Designing a minibinder against EcfA

The target is the energy-coupling factor transporter ATP-binding protein EcfA, from the Terrabacteria group.

Target sequence: MNKVVEIVNLSFSYDNKKILNNINLYLSEGDFVALIGRNGAGKTTLLKLILGELKTKEGNLRLFGETSKNYKKISYIGQNISSTYKNFPTSVEEVVKIHLRFLKKKVDIKKYLNMVGLYEHRKKTLGSLSGGQLQRLSLLIALIKDSKLILLDEPTASIDKKFSDEFLKILKDLARQGKTILMVTHDVFNINTYVNKVYELRDKEVFPYKGELIYG

Starting binder sequence: DIEEVKKSFDKLLKNVKSLEQVKSLKDFAKEYSNYVEDDDDESEEEKKQKLELIKKFLKALDKLEKELKAKQ

Predicted structure:
């Protein structure tokens, strides 16, 4: 069993305020996991701990069996992606080429753009893309980096249902191909169609989710 | 190739017209600095070359930021 994320009895406080209390969370290779909870429950704080942007001495956090940083193996796709790419002064096609050049990768750029449905938009500037198209671009860059763990922060919050379903299906297919995906979201409608595990962050603790649609 | 990366950075710098674009490019550069530092597949010399190129790119962005602020 190959653990990609292993969080054991982890606690975290900002100064004097407890945010996470004795949480346990596990992802294995190929998992597509949702962490659900209300806005402000600590979901983004947990992602920052996984990314190493926040640190704690309470509990254990291992990524790929190690405690060290794994920037090469991890990609983060945040809710405010527009501040990263929307004002990027070039086209979709050119930003992809820049990443390929930096990573010394020679791949079929048309194939990659088609994988996320952006080929017909390749000449558009990043500022003219919809939020959903920017999400697809961020996912493509994660694939080019060959990330093994993809962290998504509210990836469907600002896009319509049809576009959300298409994006979630792409994520499911990537998980079937061996990628490991952790998505934090407050939207639980039909989540079981796409994910194989659901955790709930509630009252600073994390539990396996047993909503009305889930039973043995 | 380092030269292709440098040409790409120079092209991006030529397209900068606003403080928001400077911020986006700084965020991009910081992301890649972290990636380079975590890369086990490259030699220390290759990492040093990429990090130095990123540092020069960030310095150019600081200069553009000052120029754009002086116009506002």
């Amino acid at each position: 069993m190959n653990k990609v994320v292993e969080i054991v009895n982890l606690s975290f406080s900002y100064d004097n305020k407890k945010i996470l209390n004795n949480i346990n969370l596990y992802l294995s290779e190929g998992d597509f996991v949702a962490l659900i909870g209300r806005n402000g429950a600590g979901k983004t704080t947990l992602l920052k701990l996984i990314l190493g942007e926040l640190k704690t001495k309470e509990g254990n956090l291992r990524l790929f069996g190690e405690t060290s940083k794994n920037y090469k193996k991890i990609s983060y796709i945040g809710q405010n992606i527009s501040s990263t790419y929307k004002n990027f002064p070039t086209s979709v096609e050119e930003v992809v080429k820049i990443h390929l050049r930096f990573l010394k990768k020679k791949v079929d750029i048309k194939k990659y753009l088609n994988m996320v449905g952006l080929y017909e938009h390749r000449k558009k500037t990043l500022g003219s893309l919809s939020g959903g198209q920017l999400q697809r671009l961020s996912l493509l860059i994660a694939l080019i980096k060959d990330s093994k763990l993809i962290l998504l922060d509210e990836p469907t919050a600002s896009i319509d249902k049809k576009f959300s379903d298409e994006f979630l299906k792409i994520l499911k297919d990537l998980a079937r191909q061996g990628k490991t995906i952790l998505m934090v979201t407050h939207d639980v409608f039909n989540i079981n169609t796409y994910v194989n595990k659901v955790y709930e962050l509630r009252d600073k603790e994390v539990f396996p989710y047993k909503g009305e649609l889930i039973y043995g | 190739d380092i030269e292709e990366v440098k040409k790409s950075f120079d092209k991006l710098l030529k397209n900068v017209k606003s403080l928001e674009q400077v911020k986006s490019l700084k965020d991009f550069a910081k992301e890649y600095s972290n990636y380079v530092e975590d890369d086990d597949d490259e030699s220390e010399e290759e990492k040093k070359q990429k990090l130095e190129l990123i540092k020069k790119f960030l310095k150019a962005l600081d200069k553009l930021e000052k120029e754009l602020k002086a116009k506002q």

All structures and binding effects described here come from computer prediction, not laboratory measurement.

How does the E4M variant bind compared with the starting design? E4, in the binder's first helix, only grazes the target's R101. Predicted binding is about the same, so the starting design remains the current lead. Methionine rests against R101, but that contact apparently adds little.

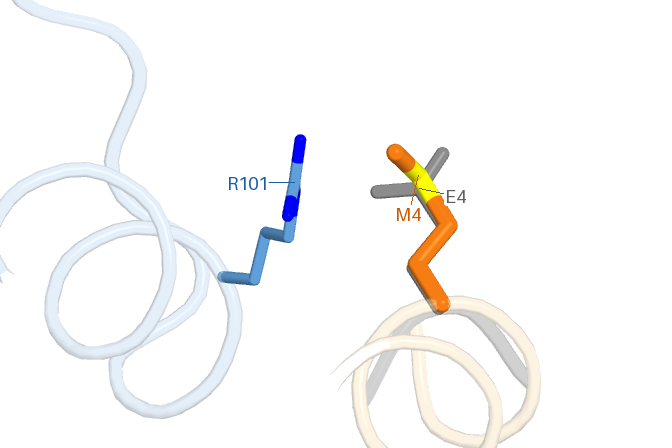
E4M beside the target's R101, with the old side chain in gray, the new one in orange and target residues in blue. These views use one predicted model apiece and draw its polar contacts as dashes; some don't hold up in repeat predictions, and the text doesn't count them.

Is there any binding penalty from E4D/D38T? E4 skims the target's R101, while D38, in the binder's second helix, lies against the target's Y71 and hydrogen-bonds to the backbone of Y71 and K72. No real penalty is predicted, and no bonus either. D4 remains marginal, and T38 keeps the Y71 contact without the hydrogen bonds, suggesting that they are dispensable.

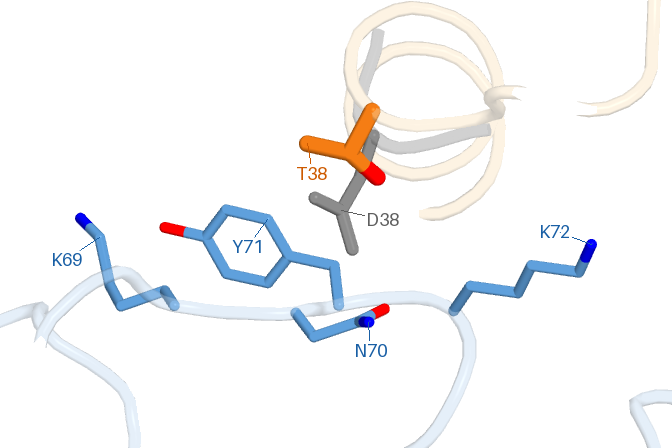
D38T with the target's K69, N70, Y71 and K72.

Would D27S/D38E hurt the binder's grip? D27, in the second helix, has no stable partner, and D38 holds the target's backbone at Y71 and K72. No, modelled binding holds roughly steady. S27 also finds no partner, and the longer E38 only brushes K72, again suggesting a forgiving position.

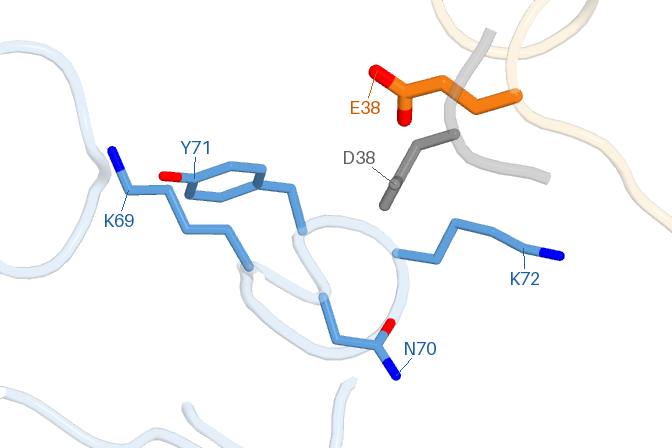
D38E with the target's K69, N70, Y71 and K72.

Would L25F/N34S count as affinity-maturing? In the binder's second helix, L25 nestles against the target's F88 and P89, and N34 against its Y71. No, predicted affinity falls sharply, and no reliable bound arrangement emerges. Phenylalanine may be too bulky for the leucine's place, but a contribution from N34S cannot be excluded.

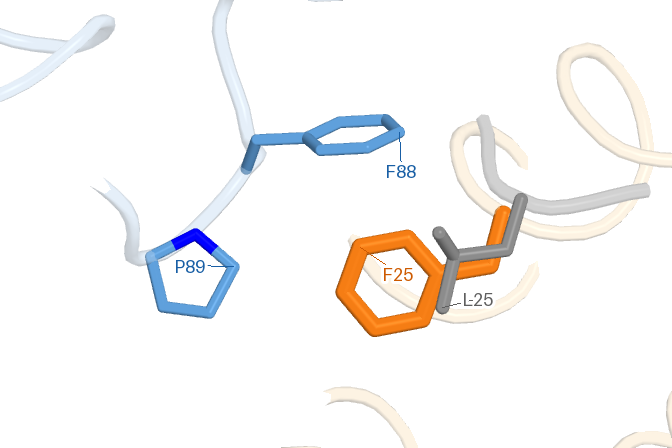
L25F with the target's F88 and P89.

How does D27L/D41Q compare with the current lead? D27 makes no lasting contact, and D41, in a binder loop, forms a salt bridge with the target's K72. The variant is expected to bind about as well. L27 reaches the target's T84, while Q41 nearly loses touch with K72. The binder's D40 picks up a salt bridge to that lysine, perhaps compensating.

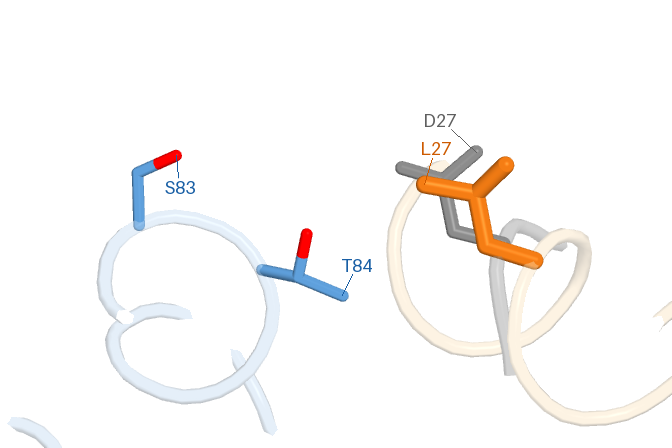
D27L with the target's S83 and T84.

Does S8D carry a binding penalty? S8, in the first helix, touches the target's I98 and hydrogen-bonds to its R101. None: the prediction shows a bonus, and this variant becomes the current lead. D8 still touches I98 and now lies against R101, forming a salt bridge. Pairing opposite charges probably explains the gain, even though the binder's V5 loses contact with R101.

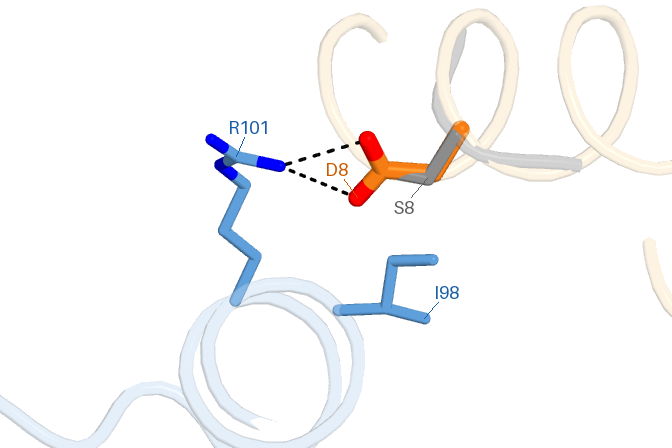
S8D with the target's I98 and R101.

Would F9Y/N34I/E46K loosen the binder's hold? F9, in the first helix, sits against the target's F102, N34 touches its Y71, and E46, in the third helix, pairs with its K104. Yes, predicted binding is far weaker. Y9 still meets F102, but I34 and K46 have no stable partners, and hydrogen bonds from the binder's N15 and Y32 disappear. The added hydroxyl or the reversed charge near K104 could disturb the fit, though no mutation is isolated.

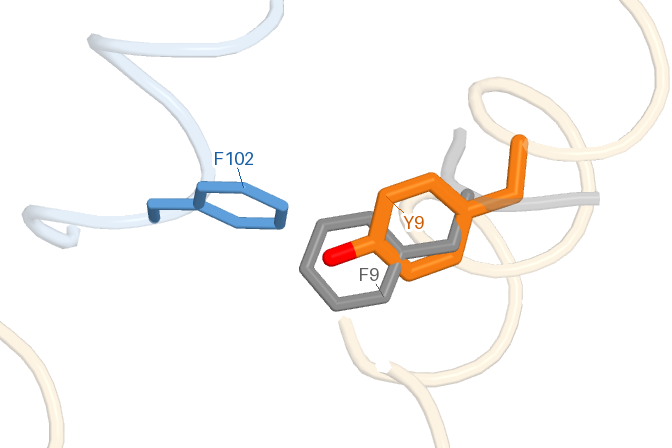
F9Y with the target's F102.

Does E4W/I54L mature affinity? In the current lead, E4 lies against the target's R101, and I54, in the third helix, against its F102. Yes, computed affinity improves, and both mutations are carried forward. W4 and L54 keep those partners, while the binder's S24 gains a hydrogen bond to the target's F88 backbone and its Y32 contacts the target's K145. Tryptophan's broad ring may suit arginine, but the credit could equally belong to leucine.

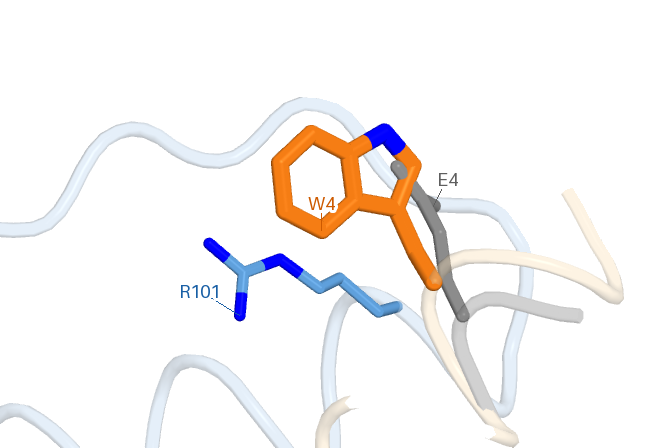
E4W with the target's R101.

How does V5M bind relative to the current lead? V5, in the first helix, rests on the target's F102. It is predicted to bind more weakly. M5 still touches F102, but the binder's S24 loses its hydrogen bond, its Y32 and Y35 leave the target's K145, and its K50 approaches the like-charged target K104. The longer side chain may shift how the whole binder sits.

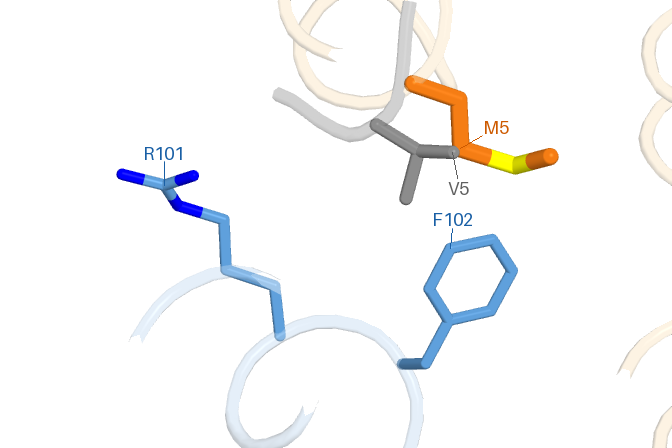
V5M with the target's R101 and F102.

Is there a binding cost to Q21N/E31D/Y35F? Along the second helix, Q21 touches the target's P89, E31 pairs with its K145, and Y35 lies against its K72, L103 and K145. No, the model shows a gain, making this the current lead. Those contacts persist, while N21 adds a hydrogen bond to the target's N87 backbone and D31 adds one to its Y71. The shorter polar side chains may fit better, although their effects cannot be separated from that of F35.

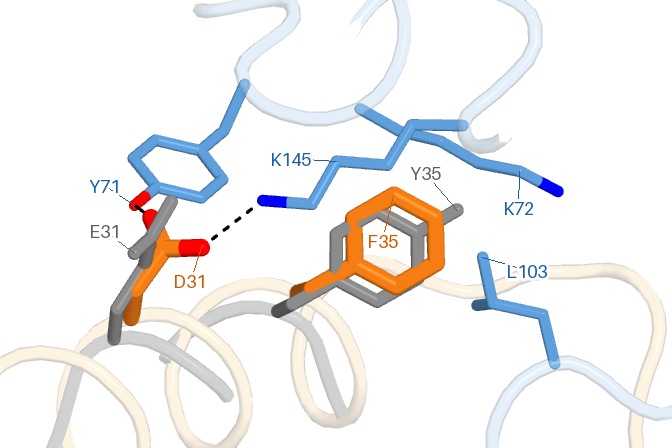
Y35F and E31D with the target's Y71, K72, L103 and K145.

Would Y32Q weaken the grip? Y32, in the second helix, hydrogen-bonds to the target's H99 and lies among its H99, F102, L103 and K145. No, binding is expected to stay about level. Q32 keeps the F102 contact and hydrogen-bonds to K145, which may offset what is lost. A residue with many neighbors is not necessarily irreplaceable.

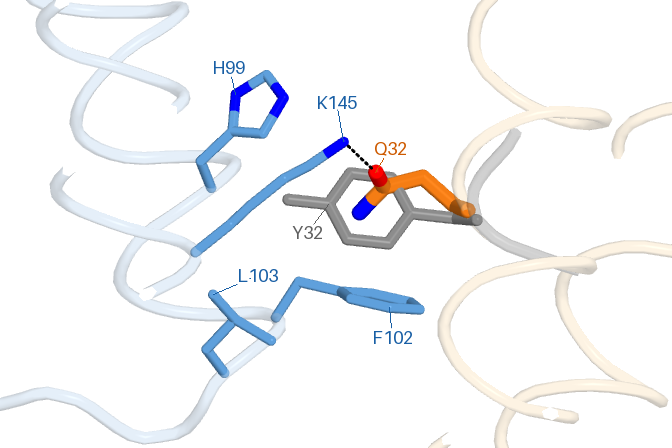
Y32Q with the target's H99, F102, L103 and K145.

Is K50Y an affinity-maturing mutation? K50, in the third helix, leans on the target's F102 and hydrogen-bonds to its backbone. No, predicted affinity stays essentially flat. Y50 gives up the hydrogen bond but touches both F102 and the target's K104, apparently an even trade.

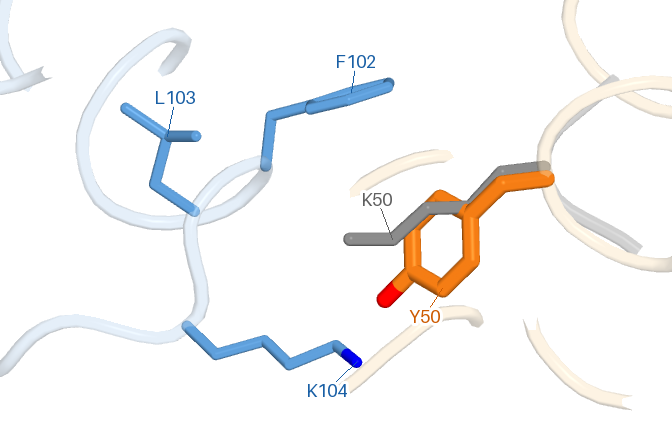
K50Y with the target's F102, L103 and K104.

How does D8E/D31S fare against the current lead? D8 touches the target's I98 and pairs with its R101, while D31 hydrogen-bonds to its Y71 and pairs with its K145. Modelled binding is much weaker. E8 loses the salt bridge and comes near the target's negatively charged E94, and S31 scarcely reaches K145. Either mutation could be responsible, but the geometry at position 8 suggests that length matters as well as charge.

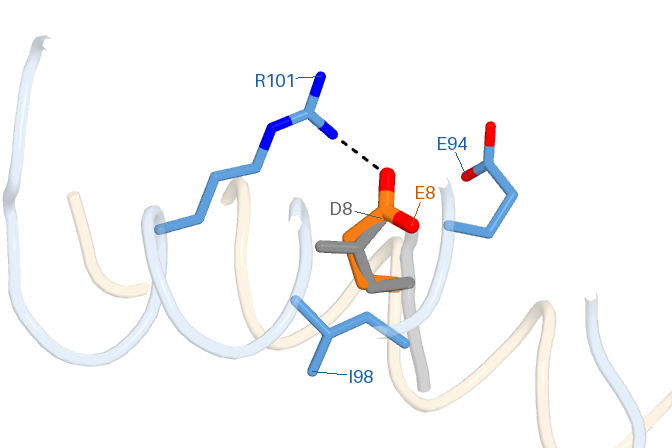
D8E with the target's E94, I98 and R101.

Does Y32H/E46Y bring any penalty? Y32 contacts the target's H99, F102, L103 and K145, and E46 forms a salt bridge with its K104. Neither a clear penalty nor a bonus is predicted. H32 stays against H99 and F102, and Y46 rests on K104. Both the H99 hydrogen bond and the K104 salt bridge therefore appear optional.

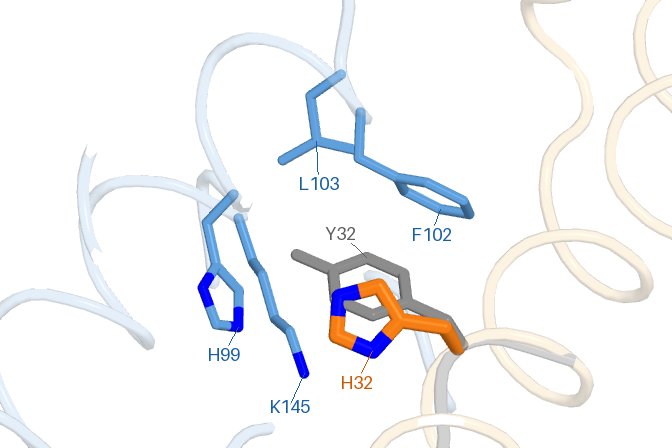
Y32H with the target's H99, F102, L103 and K145.

Would F9M/L12K/Y32E harm the binder's hold? F9 touches the target's F102, L12 in the first helix fits against its F88, T90 and I98, and Y32 sits by its H99 and F102. Yes, predicted binding drops steeply, and the model cannot place the binder with confidence. Putting charges against a largely hydrophobic surface is a plausible cause, since they must shed water to fit, but the individual effects are unknown.

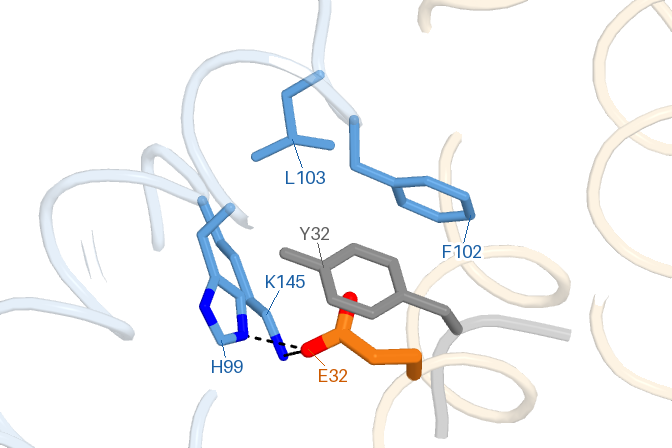
Y32E with the target's H99, F102, L103 and K145.

Would N21V/D31W be considered affinity-maturing? N21 touches the target's P89 and hydrogen-bonds to its N87 backbone, while D31 engages its Y71 and K145. No, computed affinity declines. V21 and W31 still touch P89 and K145, respectively, but their hydrogen bonds and the salt bridge are gone, as are hydrogen bonds from the binder's N15 and S24. Nonpolar contact seems a poor substitute here.

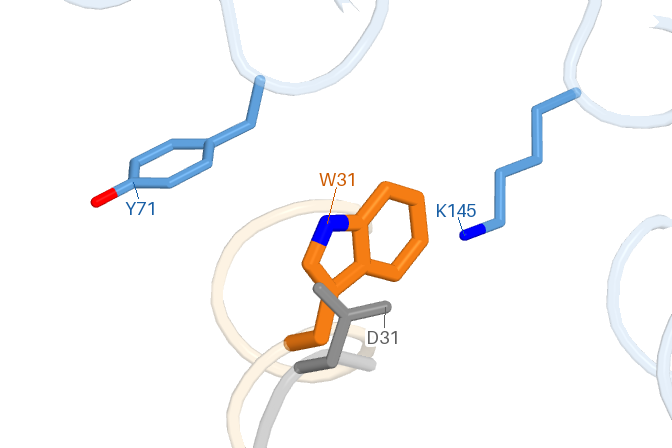
D31W with the target's Y71 and K145.

How does E20K/V36T bind compared with the current lead? In the second helix, E20 lies against the target's N87, and V36 against its F102. It is predicted to bind more tightly, and both mutations are kept. K20 still touches N87, while T36 only grazes F102, so these contacts do not explain the gain.

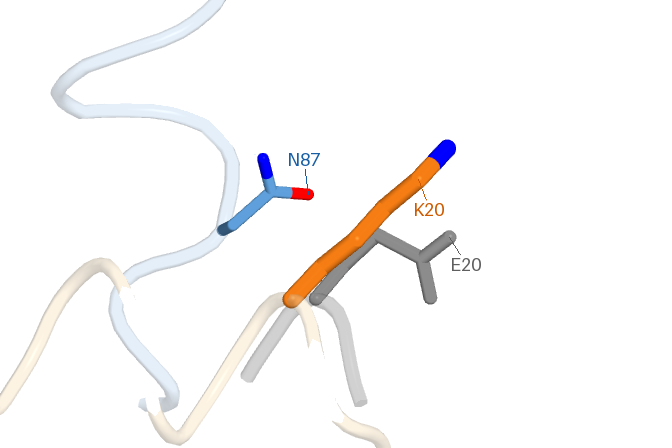
E20K with the target's N87.

The best design overall combines E4W/S8D/E20K/Q21N/E31D/Y35F/V36T/I54L. It is predicted to bind far better than the starting design, with a confidently modelled interface.

Final binder sequence: DIEWVKKDFDKLLKNVKSLKNVKSLKDFAKDYSNFTEDDDDESEEEKKQKLELLKKFLKALDKLEKELKAKQ

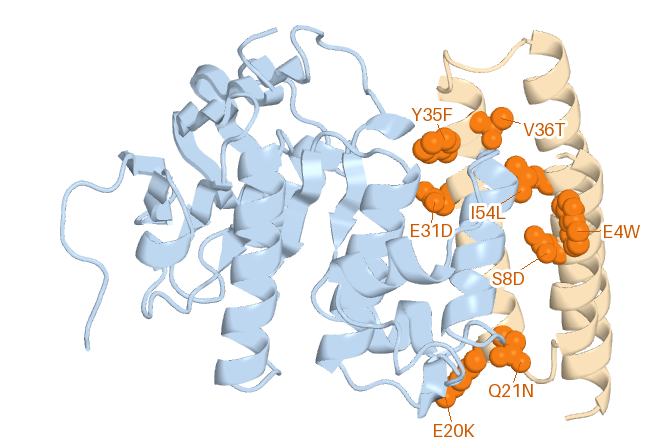
The final complex, with the target in pale blue, the binder in pale orange and the side chains that differ from the start as orange spheres.

For this target, the predictions favor a hydrophobic center bordered by well-placed polar groups. The binder's L12, L25 and F28 cover the target's surface around F88, P89 and I98, while its V5, F9 and L54 gather around the target's F102. Aspartates suit binder positions 8 and 31, facing the target's R101 and K145, and the binder's N15, N21 and S24 hydrogen-bond to the target's backbone around N87 to P89. W4, K20, F35 and T36 also belong in the favored binder, though like N21, D31 and L54 they were introduced only in combination.

Binder positions 27, 38, 41 and 50 appear tolerant, as does 32 for glutamine or histidine. The predictions argue against methionine at 5 and, from combined mutations only, against extra bulk at 25, charge at 12 or 32, glutamate at 8, lysine at 46, replacing F9 or N34, and giving up the polar contacts at 21 and 31.